The site on this target, a RelE/ParE family toxin from a Cyanophyceae type II toxin-antitoxin system, poses a problem of mixed chemistry. A binder must cover nonpolar side chains on two helices and a neighbouring strand while accommodating lysines and arginines on one helix and acidic residues on the other.

Target sequence: MTGLIPFSIEESENFKRSFKKLRKVHGDAFVELIVEVLEDLIADQYPPNSRQEPLPGKIDLPEGWTFHKLELRFAKGASGQIRLMYLVNSEMFVITPVWIYSHEQFTKRPADADLKSVIREILDC

Starting design, an 85-residue minibinder: HQQEEEEEEEADEEESPEDYERMRAMFKKVKKKFESLLKKVADRLSPEQVENFRRQYEKIKEAKNVEMALVYIMVLLRALKKAAQ

Predicted complex (target, then binder):
Amino acid sequence: MTGLIPFSIEESENFKRSFKKLRKVHGDAFVELIVEVLEDLIADQYPPNSRQEPLPGKIDLPEGWTFHKLELRFAKGASGQIRLMYLVNSEMFVITPVWIYSHEQFTKRPADADLKSVIREILDC
Amino acid sequence: HQQEEEEEEEADEEESPEDYERMRAMFKKVKKKFESLLKKVADRLSPEQVENFRRQYEKIKEAKNVEMALVYIMVLLRALKKAAQ
């Protein structure tokens, strides 16, 4: 019997770009928060401050994948209201961050067309 | 054929040289902590866990962006600490 396989974080280009934008606004304290958040997601893919997020438009995810949004408060105001969108595959033990943003950038979330394009790029669907 | 020219360049809108070197130094420190810890606790992990940690570590070392590499190695070190509890 093999041991428990830990969840791994897979990088996406869109997460890298979106992370950099927020890091330039918020500095090193933001980096430390996100390191903690990603570690916590490895241990619990569905924490209380996360919910399954509606898919953009009419797309279907490949088998095993689900789409989620984690709510974080980093600081006061819209710029400190942070959201992390991520994909989980519980059969492959993978978490893929998709987009990290503030409510200063998007009142609710990035546009559905952009989310659809990014998810399709990540999952090759 | 000739020449080539293109000296390029790596990151551009990146951090100042001082910030870049600071992140590289920190990455090296965290990397050493990760390597030391994995060696210390490998006997308490399954072979599949050890291979998973090593595979993720090698992917991180291949990253071209130093800031993302630092983020991911810090995450991996924390995950290893939890797995070794």
């Amino acid at each position: 019997m093999t041991g428990l396989i830990p969840f791994s974080i897979e990088e996406s280009e869109n997460f890298k770009r979106s992370f950099k934008k927020l890091r330039k606004v918020h500095g090193d304290a933001f980096v430390e928060l996100i390191v903690e958040v990603l570690e916590d997601l490895i241990a619990d893919q569905y924490p209380p401050n996360s919910r399954q997020e509606p898919l953009p438009g009419k797309i279907d995810l490949p088998e095993g994948w689900t789409f989620h949004k984690l709510e974080l408060r980093f600081a006061k105001g819209a710029s400190g209201q942070i959201r992390l969108m991520y994909l989980v595959n519980s059969e492959m033990f993978v978490i893929t961050p998709v987009w990290i943003y503030s409510h200063e950038q998007f009142t609710k979330r990035p546009a559905d067309a952009d989310l659809k394009s990014v998810i399709r790029e990540i999952l090759d669907c | 054929h000739q020449q080539e020219e293109e000296e390029e360049e790596e990151a551009d809108e990146e951090e100042s040289p001082e910030d870049y070197e600071r992140m590289r130094a920190m990455f090296k420190k965290v990397k050493k902590k990760f390597e030391s810890l994995l060696k210390k606790v490998a006997d308490r992990l399954s072979p599949e866990q050890v291979e998973n940690f090593r595979r993720q570590y090698e992917k991180i070392k291949e990253a071209k962006n130093v800031e993302m590499a630092l983020v991911y190695i810090m995450v991996l070190l924390r995950a290893l600490k939890k797995a070794a509890q």

All structures and outcomes here come from computational prediction, not from experiment. Each variant makes substitutions in the incumbent, the best binder so far, and is compared with it.

## Variant 1

What follows from changing phenylalanine 53 to leucine in binder helix 3?

Result: The substitution is predicted to destabilize the complex and is dropped. Phe53 rests against target Pro6, whereas leucine only grazes it, and binder Asn52 loses its contact with that proline too. The larger ring probably helps seat this helix.

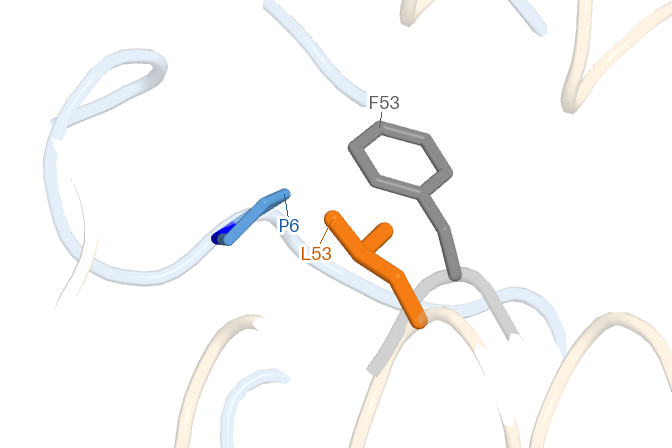
Phenylalanine 53 to leucine beside target Pro6, with the old side chain gray, the new one orange and target residues blue. Only one of the repeated predictions is pictured each time, with dashes for its possible hydrogen bonds; the description keeps to bonds found in a majority of the models.

## Variant 2

How does helix 3 respond to asparagine 52 to leucine plus glutamine 56 to leucine?

Result: The pair is predicted to destabilize the complex greatly, so the incumbent stays. Leu52 adds target Ile5 to the existing Pro6 contact, but Leu56 scarcely reaches target Ser8, against which Gln56 lies, and the binder shifts. Polar side chains may suit this stretch better, though neither substitution is tested alone.

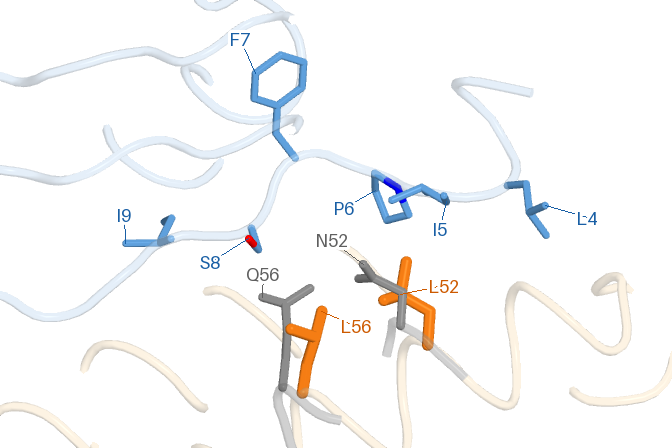
Asparagine 52 to leucine and glutamine 56 to leucine, with target residues Leu4 through Ile9.

## Variant 3

What is the effect of valine 75 to threonine in binder helix 4?

Result: Threonine is predicted to stabilize the complex and is carried forward. Valine touches target Val35 and Leu38, while threonine, similar in shape but bearing a hydroxyl, keeps only Leu38. These contacts do not explain the gain.

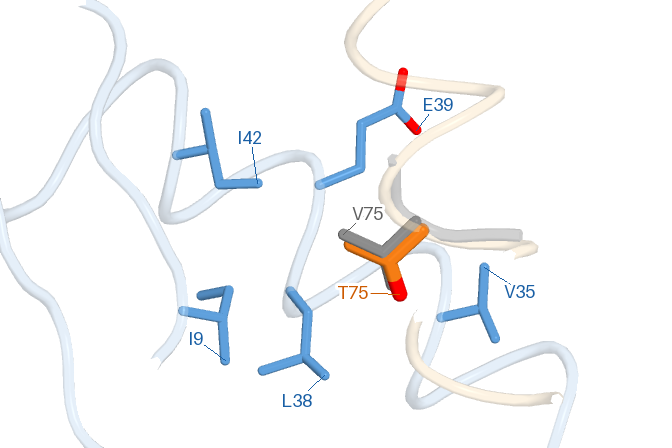
Valine 75 to threonine among target Val35, Leu38 and Glu39.

## Variant 4

What happens when aspartate 12 to tryptophan, in helix 1, accompanies threonine 75 to glutamine?

Result: Strong destabilization is predicted, and both are discarded. In the incumbent, Asp12 only brushes target Lys16 and Lys20, while Thr75 sits against target Leu38. The variant cannot be placed reliably. Glutamine may be too long, but the bulky tryptophan could also be responsible.

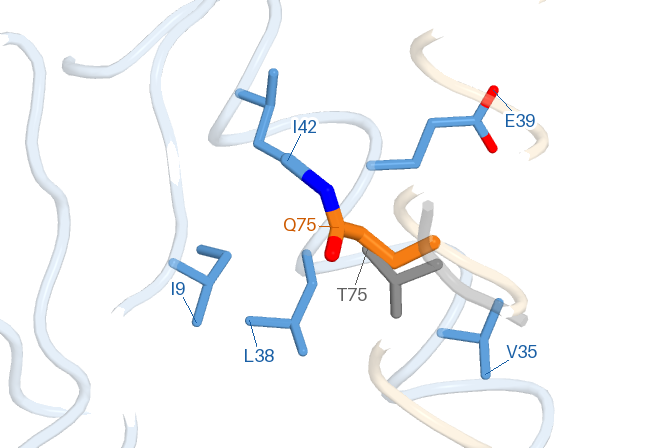
Threonine 75 to glutamine, with target Val35, Leu38 and Ile42.

## Variant 5

How does threonine 75 to phenylalanine fare?

Result: It is predicted to destabilize the complex severely, so Thr75 remains. No dependable arrangement of the two chains emerges. The space that threonine occupies beside target Leu38 is probably too tight for a ring.

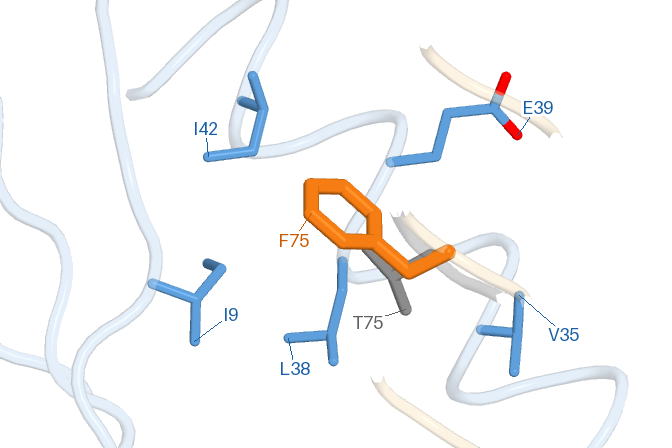
Threonine 75 to phenylalanine, with target Ile9, Leu38 and Ile42.

## Variant 6

What comes of methionine 68 to glutamine in helix 4?

Result: The prediction is a much less stable complex, and methionine stays. Met68 lies against target Phe15, Lys16 and Phe19, whereas the variant has no trustworthy placement. Glutamine is similar in length, which suggests that this aromatic patch needs a nonpolar partner.

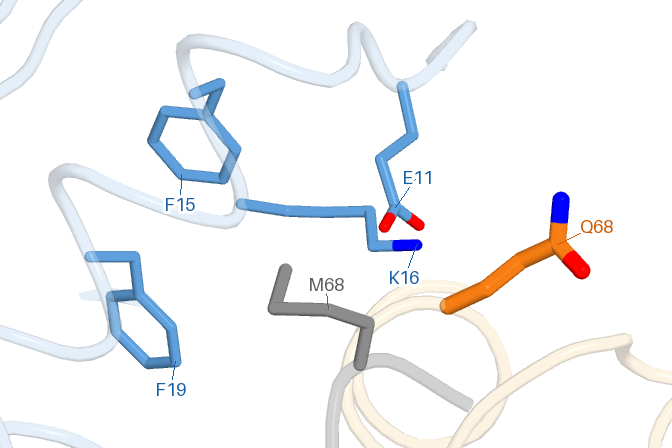
Methionine 68 to glutamine, with target Phe15, Lys16 and Phe19.

## Variant 7

Near the end of helix 4, what does lysine 82 to arginine do?

Result: Arginine is predicted to stabilize the complex and joins the incumbent. It keeps lysine's salt bridges to target Glu39 and Asp40 and adds contact with target Ala43, while binder Arg78 gains target Val35. Its broader charged group plausibly covers this acidic patch more fully.

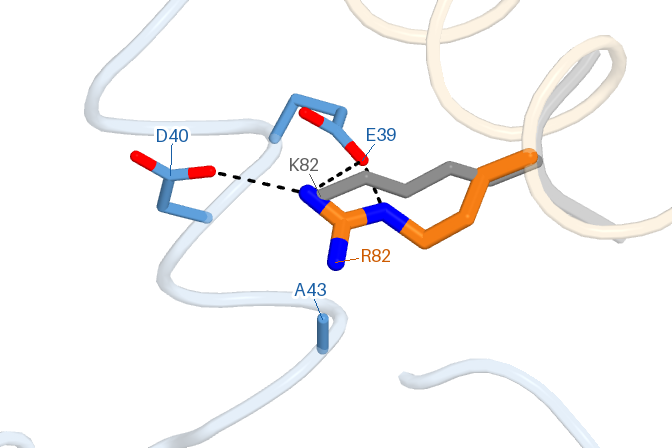
Lysine 82 to arginine beside target Glu39, Asp40 and Ala43.

## Variant 8

How does the complex respond to glutamate 67 to lysine in helix 4?

Result: This substitution is predicted to destabilize it sharply and is rejected. Glu67 lies against target Phe19 and Arg23 and forms a salt bridge with the latter. With lysine, the binder's position becomes uncertain, probably because attraction to Arg23 turns into repulsion.

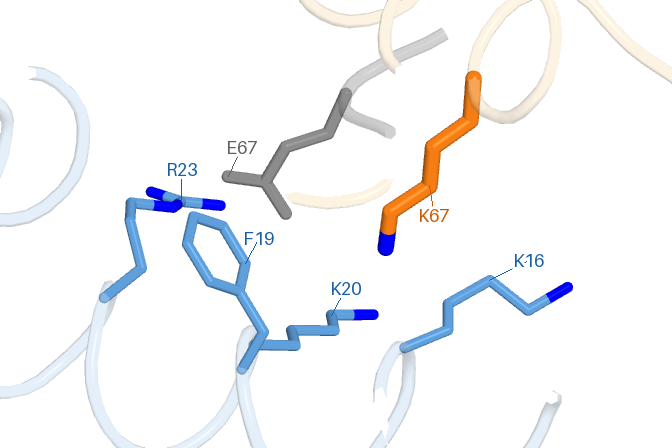
Glutamate 67 to lysine, with the variant laid onto the earlier design's pose beside target Phe19 and Arg23.

## Variant 9

What does aspartate 19 to glutamate do in binder helix 2?

Result: Predicted stability is about the same, and the incumbent stands. Asp19 has no consistent target partner, while the longer glutamate forms salt bridges with target Arg23 and Lys24. Their benefit may be offset by the cost of shedding water and restraining flexible side chains.

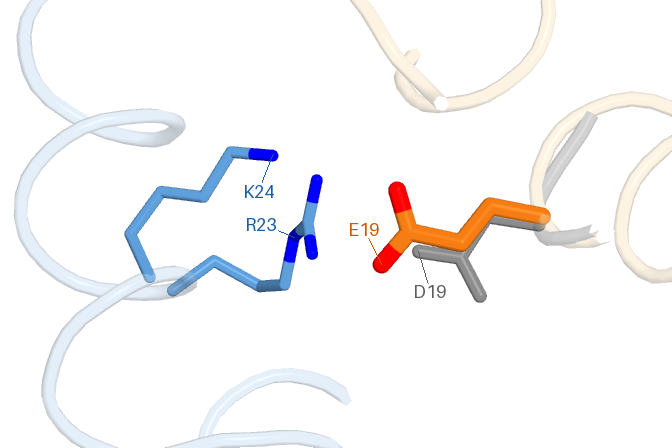
Aspartate 19 to glutamate near target Arg23 and Lys24.

## Variant 10

What is the outcome of asparagine 52 to phenylalanine?

Result: The complex is predicted to be about as stable as before, so Asn52 stays. The ring extends contact from target Pro6 to Phe7 and Ser8. Binder Glu15 also pairs with target Lys20, and binder Met68 reaches target Glu11, but binder Gln56 loses target Ser8. The gains and the loss may cancel.

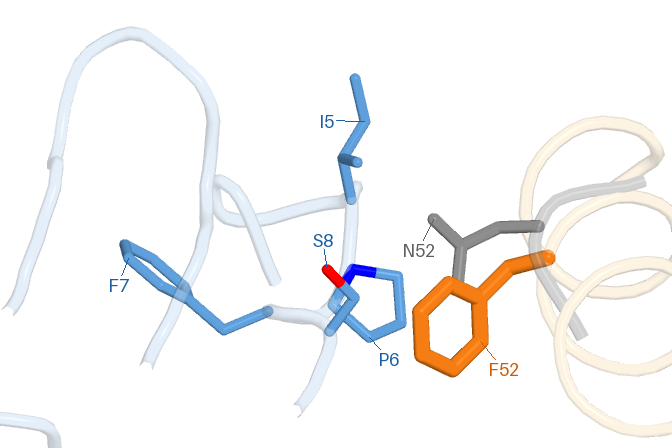
Asparagine 52 to phenylalanine beside target Pro6, Phe7 and Ser8.

## Variant 11

What happens with asparagine 52 to tyrosine plus tyrosine 72 to leucine, in helices 3 and 4?

Result: Together they are predicted to stabilize the complex, and both are kept. Tyr52 retains target Pro6, adds Phe7 and hydrogen bonds to the Phe7 backbone. Leu72 keeps target Ile9 but gives up Glu11. The binder shifts, losing the packing of its Glu67 against target Arg23 and of its Arg82 against target Ala43. The hydrogen bond may help, but its effect cannot be separated from that of the smaller residue at 72.

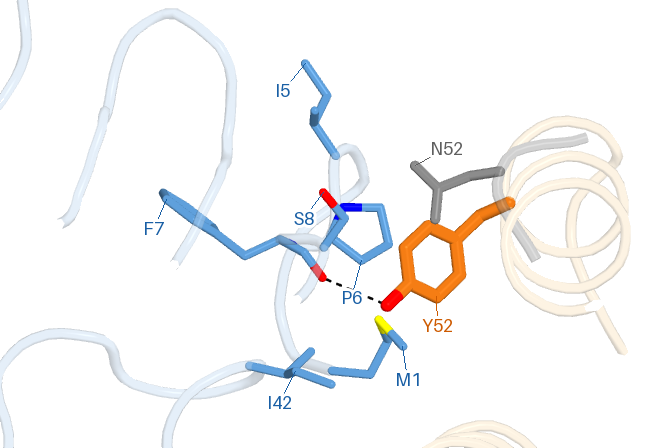
Asparagine 52 to tyrosine beside target Pro6, Phe7 and Ser8.

## Variant 12

How does methionine 23 to phenylalanine, in helix 2, combine with asparagine 65 to aspartate, in the loop before helix 4?

Result: No appreciable change in stability is predicted, and neither is adopted. Binder Phe23 settles against target Arg23, which methionine hardly reaches. Asp65 keeps target Lys16 and adds a salt bridge to target Lys20. Binder Glu67 and Arg82 gain packing while Gln56 loses it, so the contacts do not readily explain the tie.

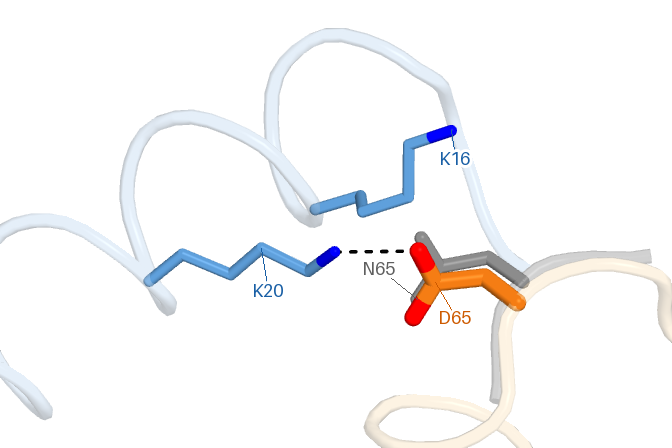
Asparagine 65 to aspartate near target Lys16 and Lys20.

## Variant 13

What follows from threonine 75 to histidine?

Result: Histidine is predicted to destabilize the complex greatly and is discarded. Thr75 now contacts target Leu38 and Glu39, while the variant yields no reliable bound structure. As with phenylalanine, crowding is a likely cause.

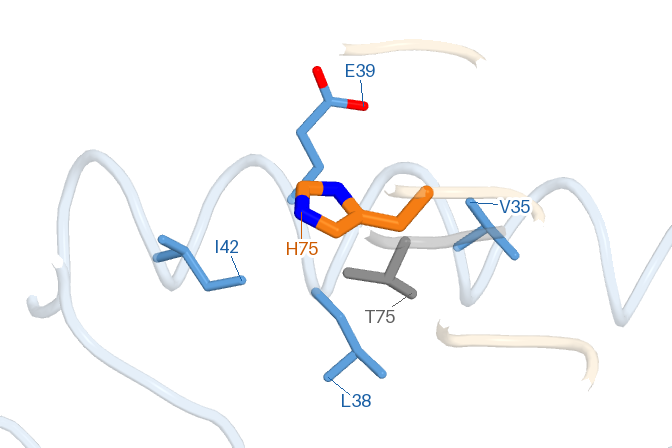
Threonine 75 to histidine, with target Val35, Leu38 and Glu39.

## Variant 14

How does aspartate 19 to glutamate fare in the present incumbent?

Result: Again predicted stability hardly moves, and Asp19 remains. Glutamate turns a marginal contact with target Arg23 into a salt bridge, and binder Glu13 gains a backbone hydrogen bond with target Lys20. Extra charge pairing here seems to be worth little.

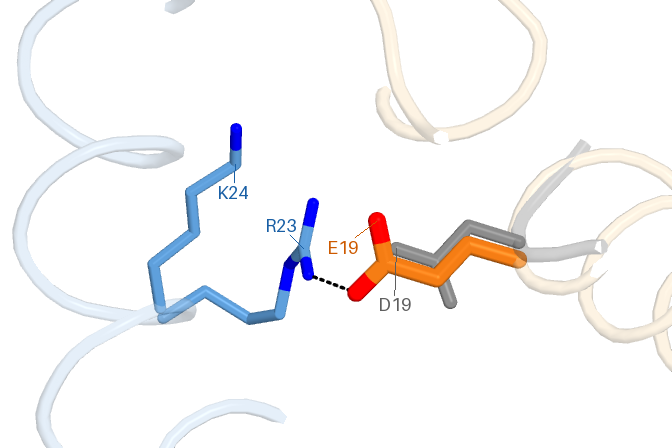
Aspartate 19 to glutamate, with target Arg23 and Lys24.

## Variant 15

What is the effect of glutamate 14 to aspartate in helix 1?

Result: The substitution is predicted to be roughly neutral and is not retained. A salt bridge to target Lys20 gives way to a backbone hydrogen bond with target Lys24, perhaps an even trade.

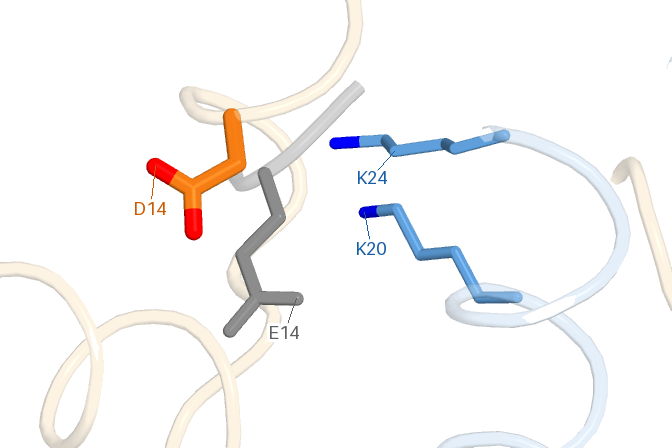
Glutamate 14 to aspartate near target Lys20 and Lys24.

## Variant 16

What does valine 71 to leucine do in helix 4?

Result: It leaves predicted stability essentially unchanged, so Val71 stays. Valine touches target Phe19, and leucine also reaches target Phe15 and Leu38, while binder Glu67 and Met68 gain contacts. There appears to be room for leucine but little reward for filling it.

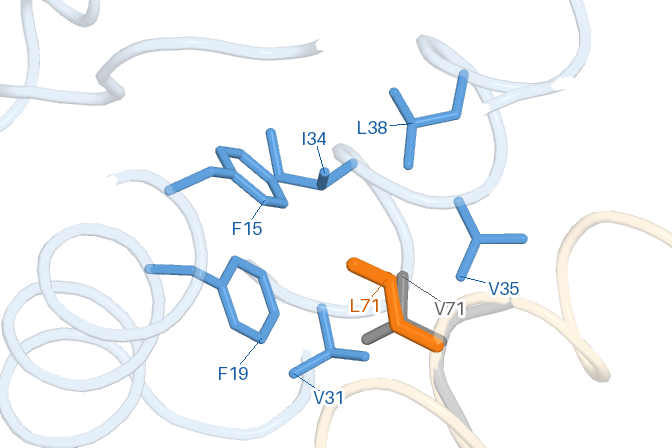
Valine 71 to leucine among target Phe15, Phe19 and Leu38.

## The resulting design

The best design overall is variant 11: HQQEEEEEEEADEEESPEDYERMRAMFKKVKKKFESLLKKVADRLSPEQVEYFRRQYEKIKEAKNVEMALVLIMTLLRALKRAAQ

It carries valine 75 to threonine, lysine 82 to arginine, asparagine 52 to tyrosine and tyrosine 72 to leucine. Its interface is modelled with confidence, and the complex is predicted to be far more stable than the starting one.

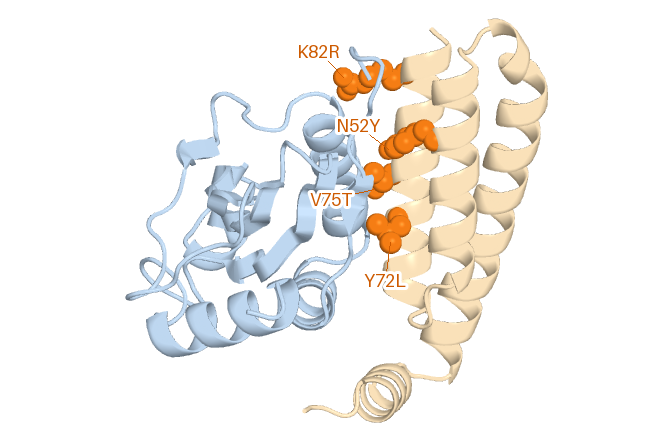
The whole final complex, with the target pale blue, the binder pale orange and side chains that differ from the start as orange spheres.

## What this target wants

The predictions favor an interface built on binder helix 4, with nonpolar Met68 and Val71 covering the target's Phe15 and Phe19 patch, and a small residue at 75, preferably threonine, against target Leu38. Complementary charges flank this core: binder Glu67 meets target Arg23, binder Arg78 meets target Glu39, and arginine is preferred to lysine at 82, opposite target Glu39 and Asp40.

On helix 3, the predictions favor phenylalanine over leucine at 53, beside target Pro6. Binder Tyr52, which bonds to the target backbone, is favored in combination with Leu72.

They argue against rings at binder position 75, glutamine at 68, a positive charge at 67 and paired leucines at 52 and 56. Extra salt bridges from position 19, or extra packing from leucine at 71, bring no clear predicted benefit.